The target is a phage tail assembly protein from Nocardia.

Target sequence: MTSPAAGKFAQPAPVKDDFTYTVDGTDIVLPSLSYLKPGLVRRIRRLGDVDAMYTLLELSLTVDALAALDEMEPDAYHEFLEAWRAHSGLSLGES

Starting nanobody, numbered sequentially along the chain: EVQLVESGGGVVQPGGSLRLSCAASGFPLDENANYWYRQAAGIERELIASIFILGRTYYVDSVKGRFTISRDNSENTMYLQMNSLRAEDTGLYYCAAFYISSRGLQLYWGQGTLVTVSS

Folding the sequences together gives this model.
Amino acid sequence: MTSPAAGKFAQPAPVKDDFTYTVDGTDIVLPSLSYLKPGLVRRIRRLGDVDAMYTLLELSLTVDALAALDEMEPDAYHEFLEAWRAHSGLSLGES
Amino acid sequence: EVQLVESGGGVVQPGGSLRLSCAASGFPLDENANYWYRQAAGIERELIASIFILGRTYYVDSVKGRFTISRDNSENTMYLQMNSLRAEDTGLYYCAAFYISSRGLQLYWGQGTLVTVSS
């Protein structure tokens, strides 16, 4: 950072805004994983991590958006999941 | 026990309005995705409106602009406001919601409420 006004910008905070992503022209909008209602967190954490992620997809997305995700190449899908986790301020591998 | 109970169906003239209600018990609607489906005689049940955990809504084209889905979290009740009703809107209307159990996500259904738009 070469700007003498570095104090203009707040320190990065966990992102609480919805996560947005586009797959083949289809908009994907998901909640930030760090800002879920506590009751929802408690219920989905009983499911194990993979099941919890898929549950959130089902609770957030239209059938068309789910179909777009289902057609992704595996590497692209993993990049999508990593982007969602990064947006949410979660550490990789610390589930 | 998880229950969804629809109400508000009835007979209405073309161009009229009805408001359907879906009261949920045993789980919070606003922590789950919620849906209205309808079924006309002799065809498969079709999704017509959705409200997701983020509050985003979705409508099929045939009802867009005429129907509004909403949720009252203090009463744990979902609504479908139906305006400018047409004969083709006649059918059995179901509310549905996801329900999270220890085994995973299930779609749970009400028993339906009948809407008849008389000619």
């Amino acid at each position: 950072m070469t700007s003498p006004a570095a104090g203009k910008f707040a320190q990065p905070a966990p992102v609480k805004d919805d996560f947005t992503y586009t797959v083949d022209g289809t908009d994907i909008v998901l909640p930030s994983l760090s800002y879920l209602k506590p009751g929802l967190v408690r219920r989905i954490r009983r499911l194990g991590d993979v099941d919890a992620m898929y549950t959130l997809l089902e609770l957030s997305l239209t059938v068309d958006a789910l179909a777009a995700l289902d057609e992704m190449e595996p590497d692209a899908y993993h990049e999508f999941l990593e982007a969602w986790r990064a947006h949410s301020g979660l550490s990789l591998g610390e589930s | 026990e998880v229950q969804l109970v629809e109400s508000g169906g009835g007979v209405v003239q073309p161009g009229g309005s009805l408001r359907l209600s879906c009261a949920a018990s045993g789980f919070p609607l606003d922590e789950n995705a919620n849906y209205w489906y309808r079924q006309a005689a002799g065809i498969e049940r079709e999704l017509i409106a959705s409200i997701f955990i983020l509050g985003r809504t979705y409508y099929v084209d045939s009802v867009k602009g005429r129907f509004t889905i909403s949720r009252d979290n203090s009463e744990n009740t979902m609504y479908l406001q139906m305006n400018s009703l047409r004969a083709e809107d006649t059918g059995l209307y179901y509310c549905a919601a996801f329900y999270i159990s220890s085994r995973g996500l299930q779609l749970y259904w009400g028993q339906g409420t009948l809407v008849t738009v008389s000619s």

All structures and binding outcomes here are computed predictions, and none has been measured in an experiment.

The first step, N32S in CDR1, leaves predicted binding about the same. Both asparagine and serine only graze the target's Leu59. Elsewhere, the binder's Tyr99 gains packing and a hydrogen bond with target Arg43, while its Pro28 loses touch with that arginine. The starting design remains the current lead.

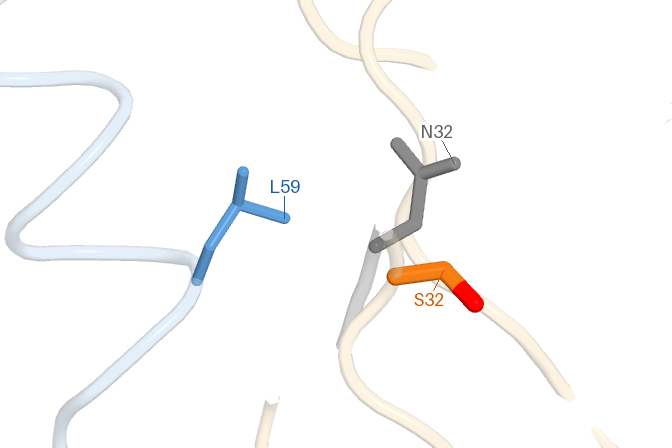
N32S beside target Leu59, with the old side chain in gray, the new one in orange and the target in blue. Each close-up shows one of several predicted models, with close polar atoms joined by dashes; the text goes by what most predictions agree on, which may be fewer bonds.

With I53M in CDR2 and F98N in CDR3, the nanobody is predicted to bind more weakly. In the current lead, Ile53 rests against target Leu59 and shares a backbone hydrogen bond with it, while Phe98 lies against target Glu58 and Leu59. The variant cannot be placed reliably, so poorer cover of that leucine is only a possible cause. Neither change is kept.

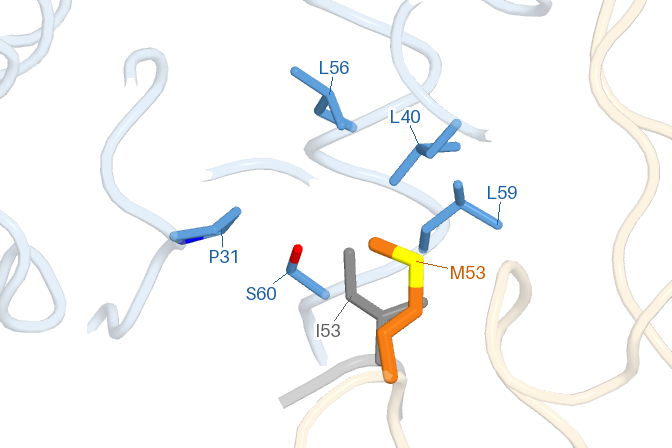
I53M, overlaid on the current lead's pose, near target Pro31, Leu40 and Leu59.

Next come Y35F in CDR1 and I100L in CDR3, and the predicted effect is negative. The binder's Tyr35 only brushes target Glu58, whereas its Ile100 packs against target Arg43 and Thr55. Removing a hydroxyl and moving a branch are conservative changes, but no dependable pose emerges to show which matters. Both are dropped.

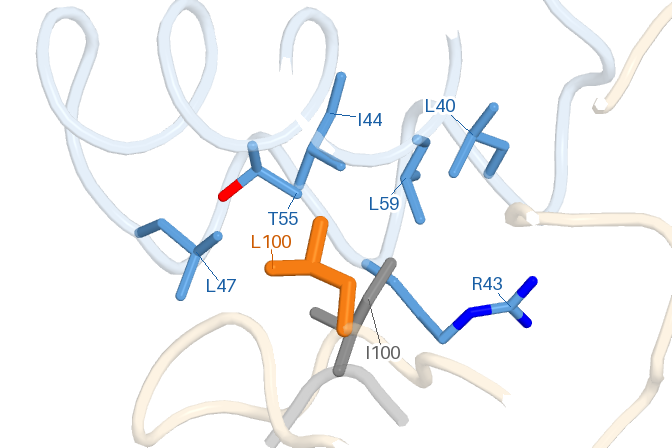
I100L, superimposed on the current lead's pose, among target Arg43, Ile44 and Thr55.

Pairing I100Q with S101M in CDR3 also weakens predicted binding. Glutamine puts a polar amide where isoleucine meets target Arg43 and Thr55, and methionine adds bulk where serine just reaches target Leu47. Either could disturb the fit, though the variant's placement is uncertain. The current lead stands.

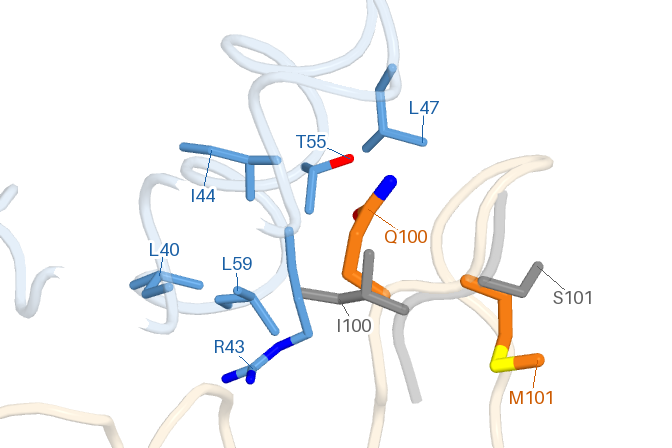
I100Q and S101M, laid onto the current lead's pose, near target Arg43, Leu47 and Thr55.

For I53V in CDR2 with L105R in CDR3, the predicted effect is negative. Valine shortens a side chain that touches target Leu59, and arginine replaces a leucine lying across target Thr55, Glu58 and Leu59. A positive charge near that glutamate might look attractive, but there is no trustworthy pose to support a salt bridge. The pair is set aside.

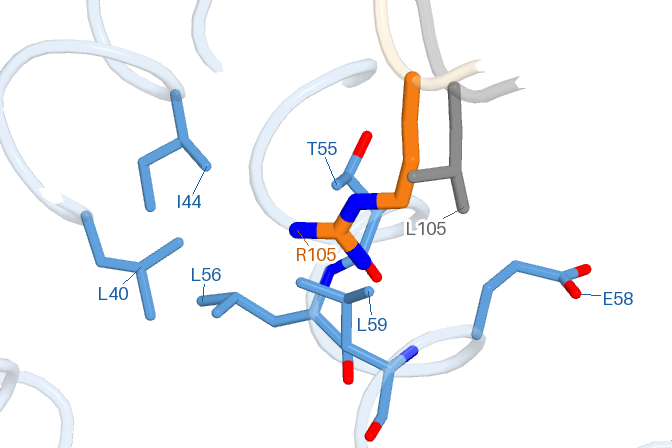
L105R, overlaid on the current lead's pose, facing target Thr55, Glu58 and Leu59.

A variant carrying D30Y in CDR1 and L105H in CDR3 is predicted to bind more weakly. Tyrosine lacks the charge behind the salt bridge from binder Asp30 to target Lys37, and histidine is more polar than the leucine it replaces beside target Leu59. Both are plausible costs, although the new contacts are unresolved. Neither change goes forward.

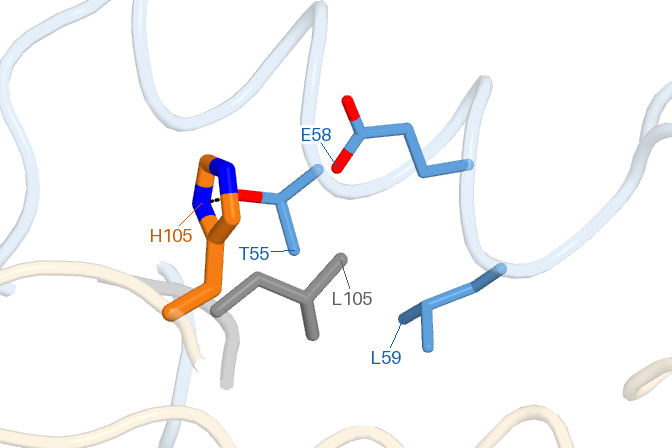
L105H beside target Thr55, Glu58 and Leu59.

Combining E31V in CDR1 with I53W in CDR2 has a negative predicted effect. The binder's Glu31 forms a salt bridge with target Arg43 and a hydrogen bond to the backbone of target Leu40, and a valine side chain can do neither. Tryptophan also needs much more room than isoleucine. No reliable pose is found, and the current lead is retained.

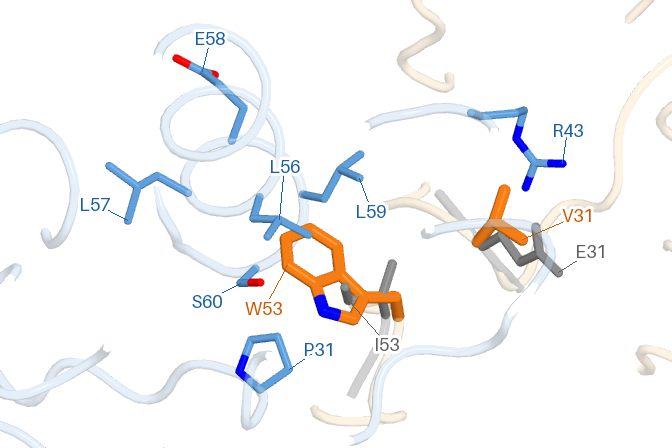
I53W and E31V, placed on the current lead's pose, with target Pro31, Arg43 and Leu59.

With F52L alone in CDR2, the nanobody is predicted to bind more tightly. Phenylalanine lies along the target loop of Ser60, Leu61 and Thr62. Leucine keeps those contacts and adds target Leu59, while binder Tyr58 gains contact with target Asp64. The smaller hydrophobic side chain may settle more easily against the loop in this design, which becomes the current lead.

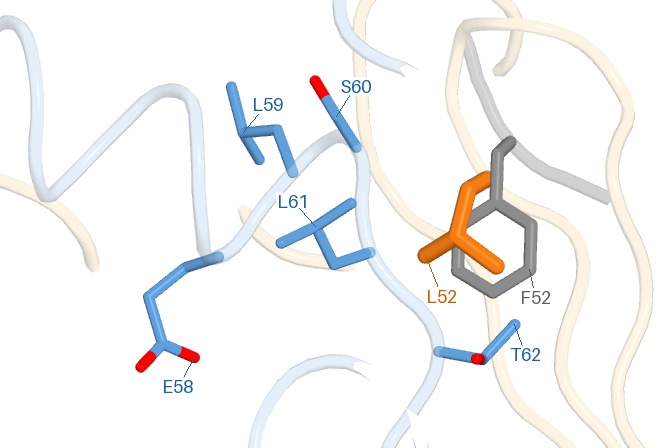
F52L against target Leu59, Ser60, Leu61 and Thr62.

The next step makes L54Y and R56L in CDR2, with a strongly negative predicted effect. The binder's Leu54 fits against target Asp18, Val29, Leu30 and Pro31, and its Arg56 also leans on that valine. Tyrosine may be too bulky here, and leucine removes a polar tip, but the complex is too uncertain to confirm either explanation. Both changes are discarded.

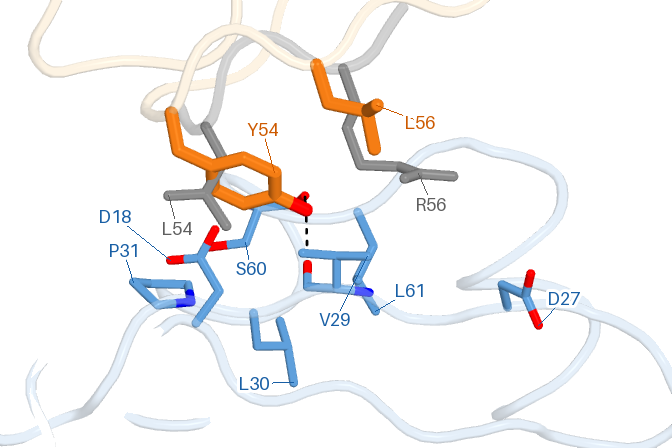
L54Y and R56L near target Asp18, Val29, Leu30 and Pro31.

Also in CDR2, I53T with R56F is predicted to bind far more weakly. Threonine brings a hydroxyl to where isoleucine now touches target Leu59 and Ser60, and phenylalanine puts a rigid ring in place of the flexible arginine beside target Val29. Lost hydrophobic contact at binder position 53 may contribute, though the variant has no dependable pose. The current lead is unchanged.

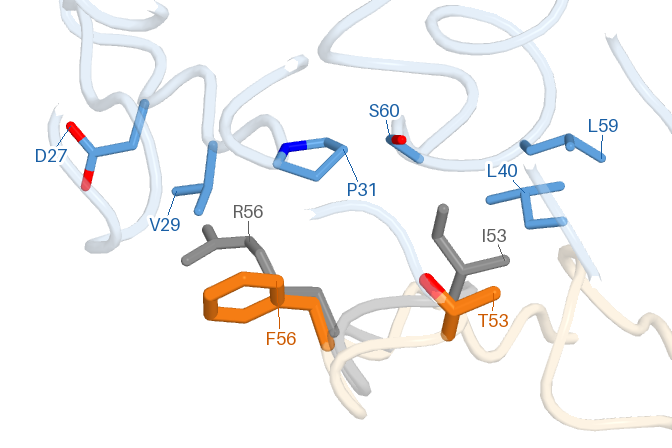
I53T and R56F, superimposed on the current lead's pose, near target Val29, Leu59 and Ser60.

For F98K with S101G in CDR3, the predicted effect is positive. Binder position 98 trades packing against target Leu59 for a salt bridge with target Glu58, and binder Leu105 picks up contact with that leucine. Glycine gives up serine's faint touch on target Arg46 and makes no steady contact. The new charge pair is a plausible reason, but the changes are not tested separately. Both enter the current lead.

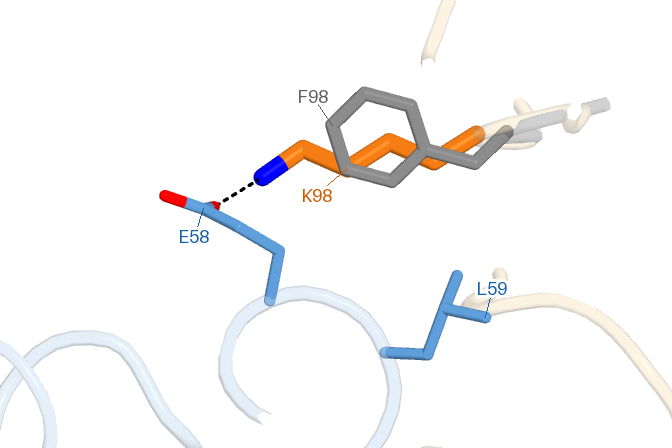
F98K beside target Glu58 and Leu59.

Introducing I53F and R56W in CDR2 weakens predicted binding. Phenylalanine keeps the backbone hydrogen bond with target Leu59 and reaches target Pro31 and Leu40, while tryptophan stays on target Val29. However, binder Glu31 loses its hydrogen bond to target Leu40 and its packing against target Gly39 and Arg43. The larger rings may shift how the nanobody sits, and they are not kept.

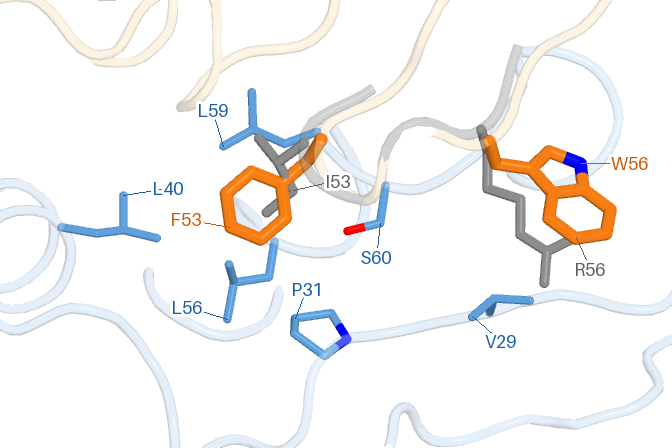
I53F and R56W among target Val29, Pro31, Leu40 and Leu59.

N32S returns in CDR1 alongside R56Q in CDR2, and this variant is predicted to bind more tightly. Serine still only skims target Leu59, and glutamine preserves the contact with target Val29. Binder Tyr99 again engages target Arg43, and binder Ile100 gains target Ile44. Binder Glu31 loses the same contacts as in the previous step, so those losses alone do not decide the outcome. Since N32S was neutral by itself, glutamine or the altered background may make the difference. This becomes the current lead.

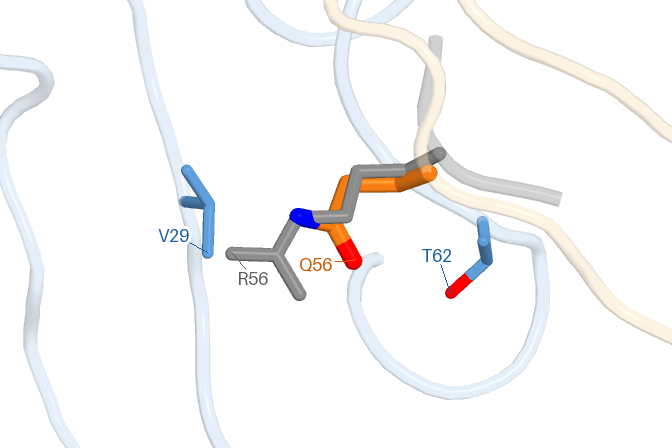
R56Q with target Val29 and Thr62.

The predicted effect of I53L with L54F in CDR2 is strongly negative. Leucine retains the backbone bond to target Leu59 and exchanges target Ser60 for Leu40. Phenylalanine keeps target Pro31 but leaves Asp18, Val29 and Leu30 for Leu36 and Ser60. Binder Gln56 also loses target Val29, and binder Leu52 loses target Leu59, suggesting that the loop is pushed off the target's strand. The current lead stays.

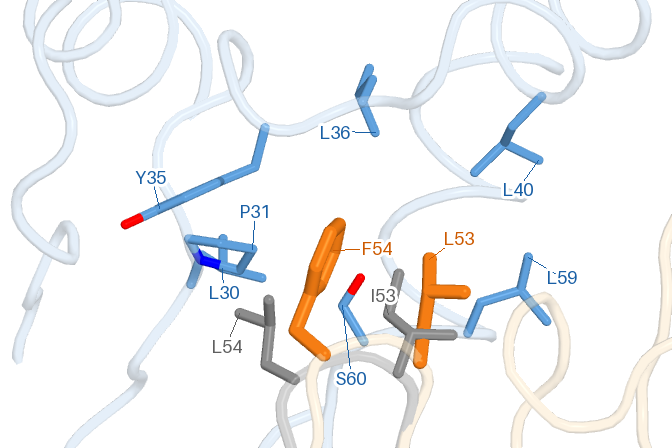
L54F and I53L near target Pro31, Leu36, Leu40 and Leu59.

On its own, L52N in CDR2 is predicted to make the nanobody bind more weakly. Leucine spans target Leu59 through Thr62, whereas asparagine touches only Ser60, forming a hydrogen bond to its backbone. Binder Tyr58 also loses target Thr62. The new bond apparently fails to repay the lost hydrophobic packing, so leucine is retained.

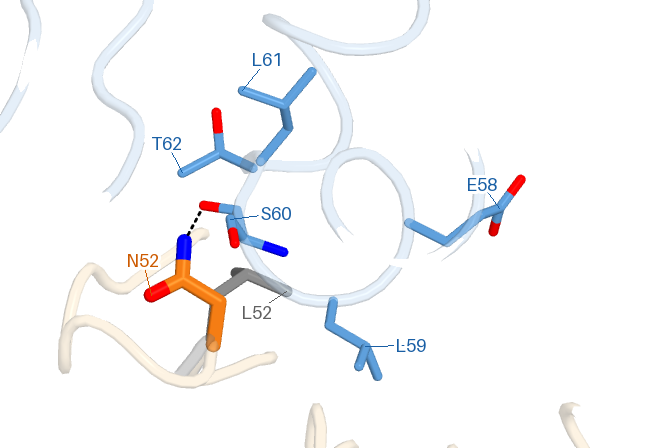
L52N beside target Leu59, Ser60, Leu61 and Thr62.

Making L52F and L54T together in CDR2 has a positive predicted effect. The restored phenylalanine covers the same target residues as leucine, and threonine keeps target Asp18, Val29, Leu30 and Pro31. In CDR1, Asp30 adds packing against target Lys37, and Glu31 recovers target Gly39 and the hydrogen bond to Leu40, though binder Ile53 and Tyr58 shed some contacts. Because leucine was earlier preferred at position 52, the smaller, more polar threonine may help directly or by accommodating the ring. Both changes pass into the current lead.

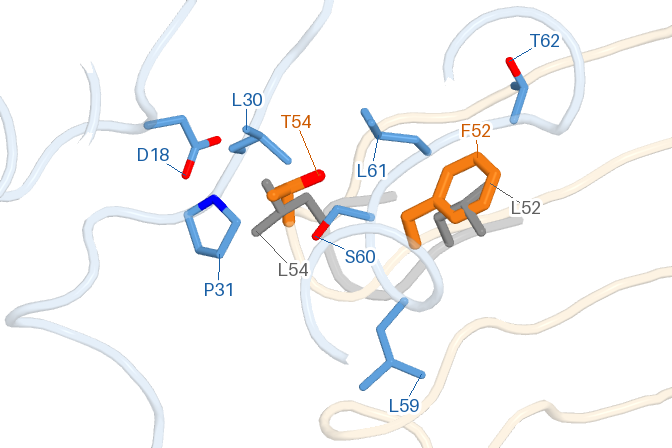
L52F and L54T with target Asp18, Leu30, Pro31 and Leu59 through Thr62.

With F52N in CDR2 and I100L in CDR3, the design is predicted to bind far more weakly. Asparagine again bonds to the backbone of target Ser60 but gives up Leu59 and Thr62. Leucine adds packing against target Arg43, Ile44 and Leu47, while binder Asp30 and Glu31 lose the contacts they just gained. The result agrees with the earlier cost of asparagine, although leucine may share the responsibility. Neither is adopted.

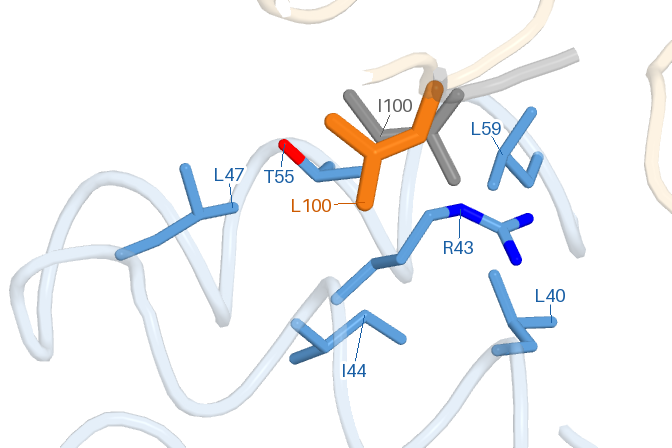
I100L among target Arg43, Ile44, Leu47 and Thr55.

The best design overall carries N32S, L54T, R56Q, F98K and S101G. Its interface is modelled with confidence, and it is predicted to bind far more tightly than the start.

Final sequence: EVQLVESGGGVVQPGGSLRLSCAASGFPLDESANYWYRQAAGIERELIASIFITGQTYYVDSVKGRFTISRDNSENTMYLQMNSLRAEDTGLYYCAAKYIGSRGLQLYWGQGTLVTVSS

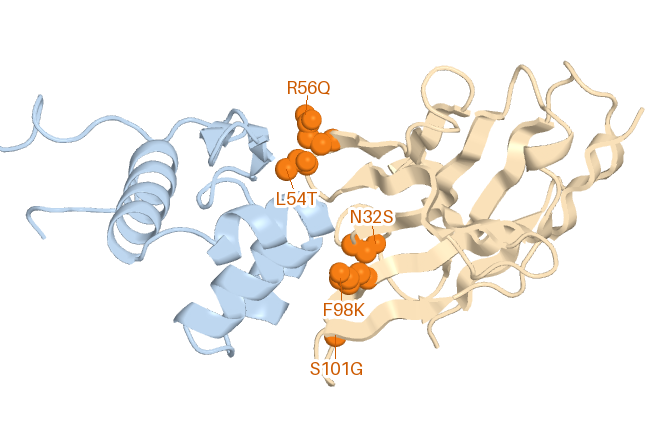
The whole final complex, with the target in pale blue, the binder in pale orange and side chains that differ from the start as orange spheres.

Against this target, the predictions favor hydrophobic cover of Leu59 and the loop that follows it. The binder supplies this through Ala33, Leu105, phenylalanine or leucine at position 52, and Ile53 with its backbone hydrogen bond, while its Tyr58 rests on target Thr62. Around that center they favor complementary charges: binder Asp30, Glu31 and Lys98 pair with target Lys37, Arg43 and Glu58, respectively. Binder Tyr99 and Ile100 also hold target Arg43, and the polar, uncharged Thr54 and Gln56 sit against the target strand at Val29.

The predictions disfavor asparagine at binder position 52. Aromatic rings at positions 53, 54 or 56, and replacements of Asp30, Glu31, Ile53, Ile100 or Leu105, appear only in variants predicted to bind more weakly. Each of those came paired with another change, so they are best treated as cautions rather than firm rules.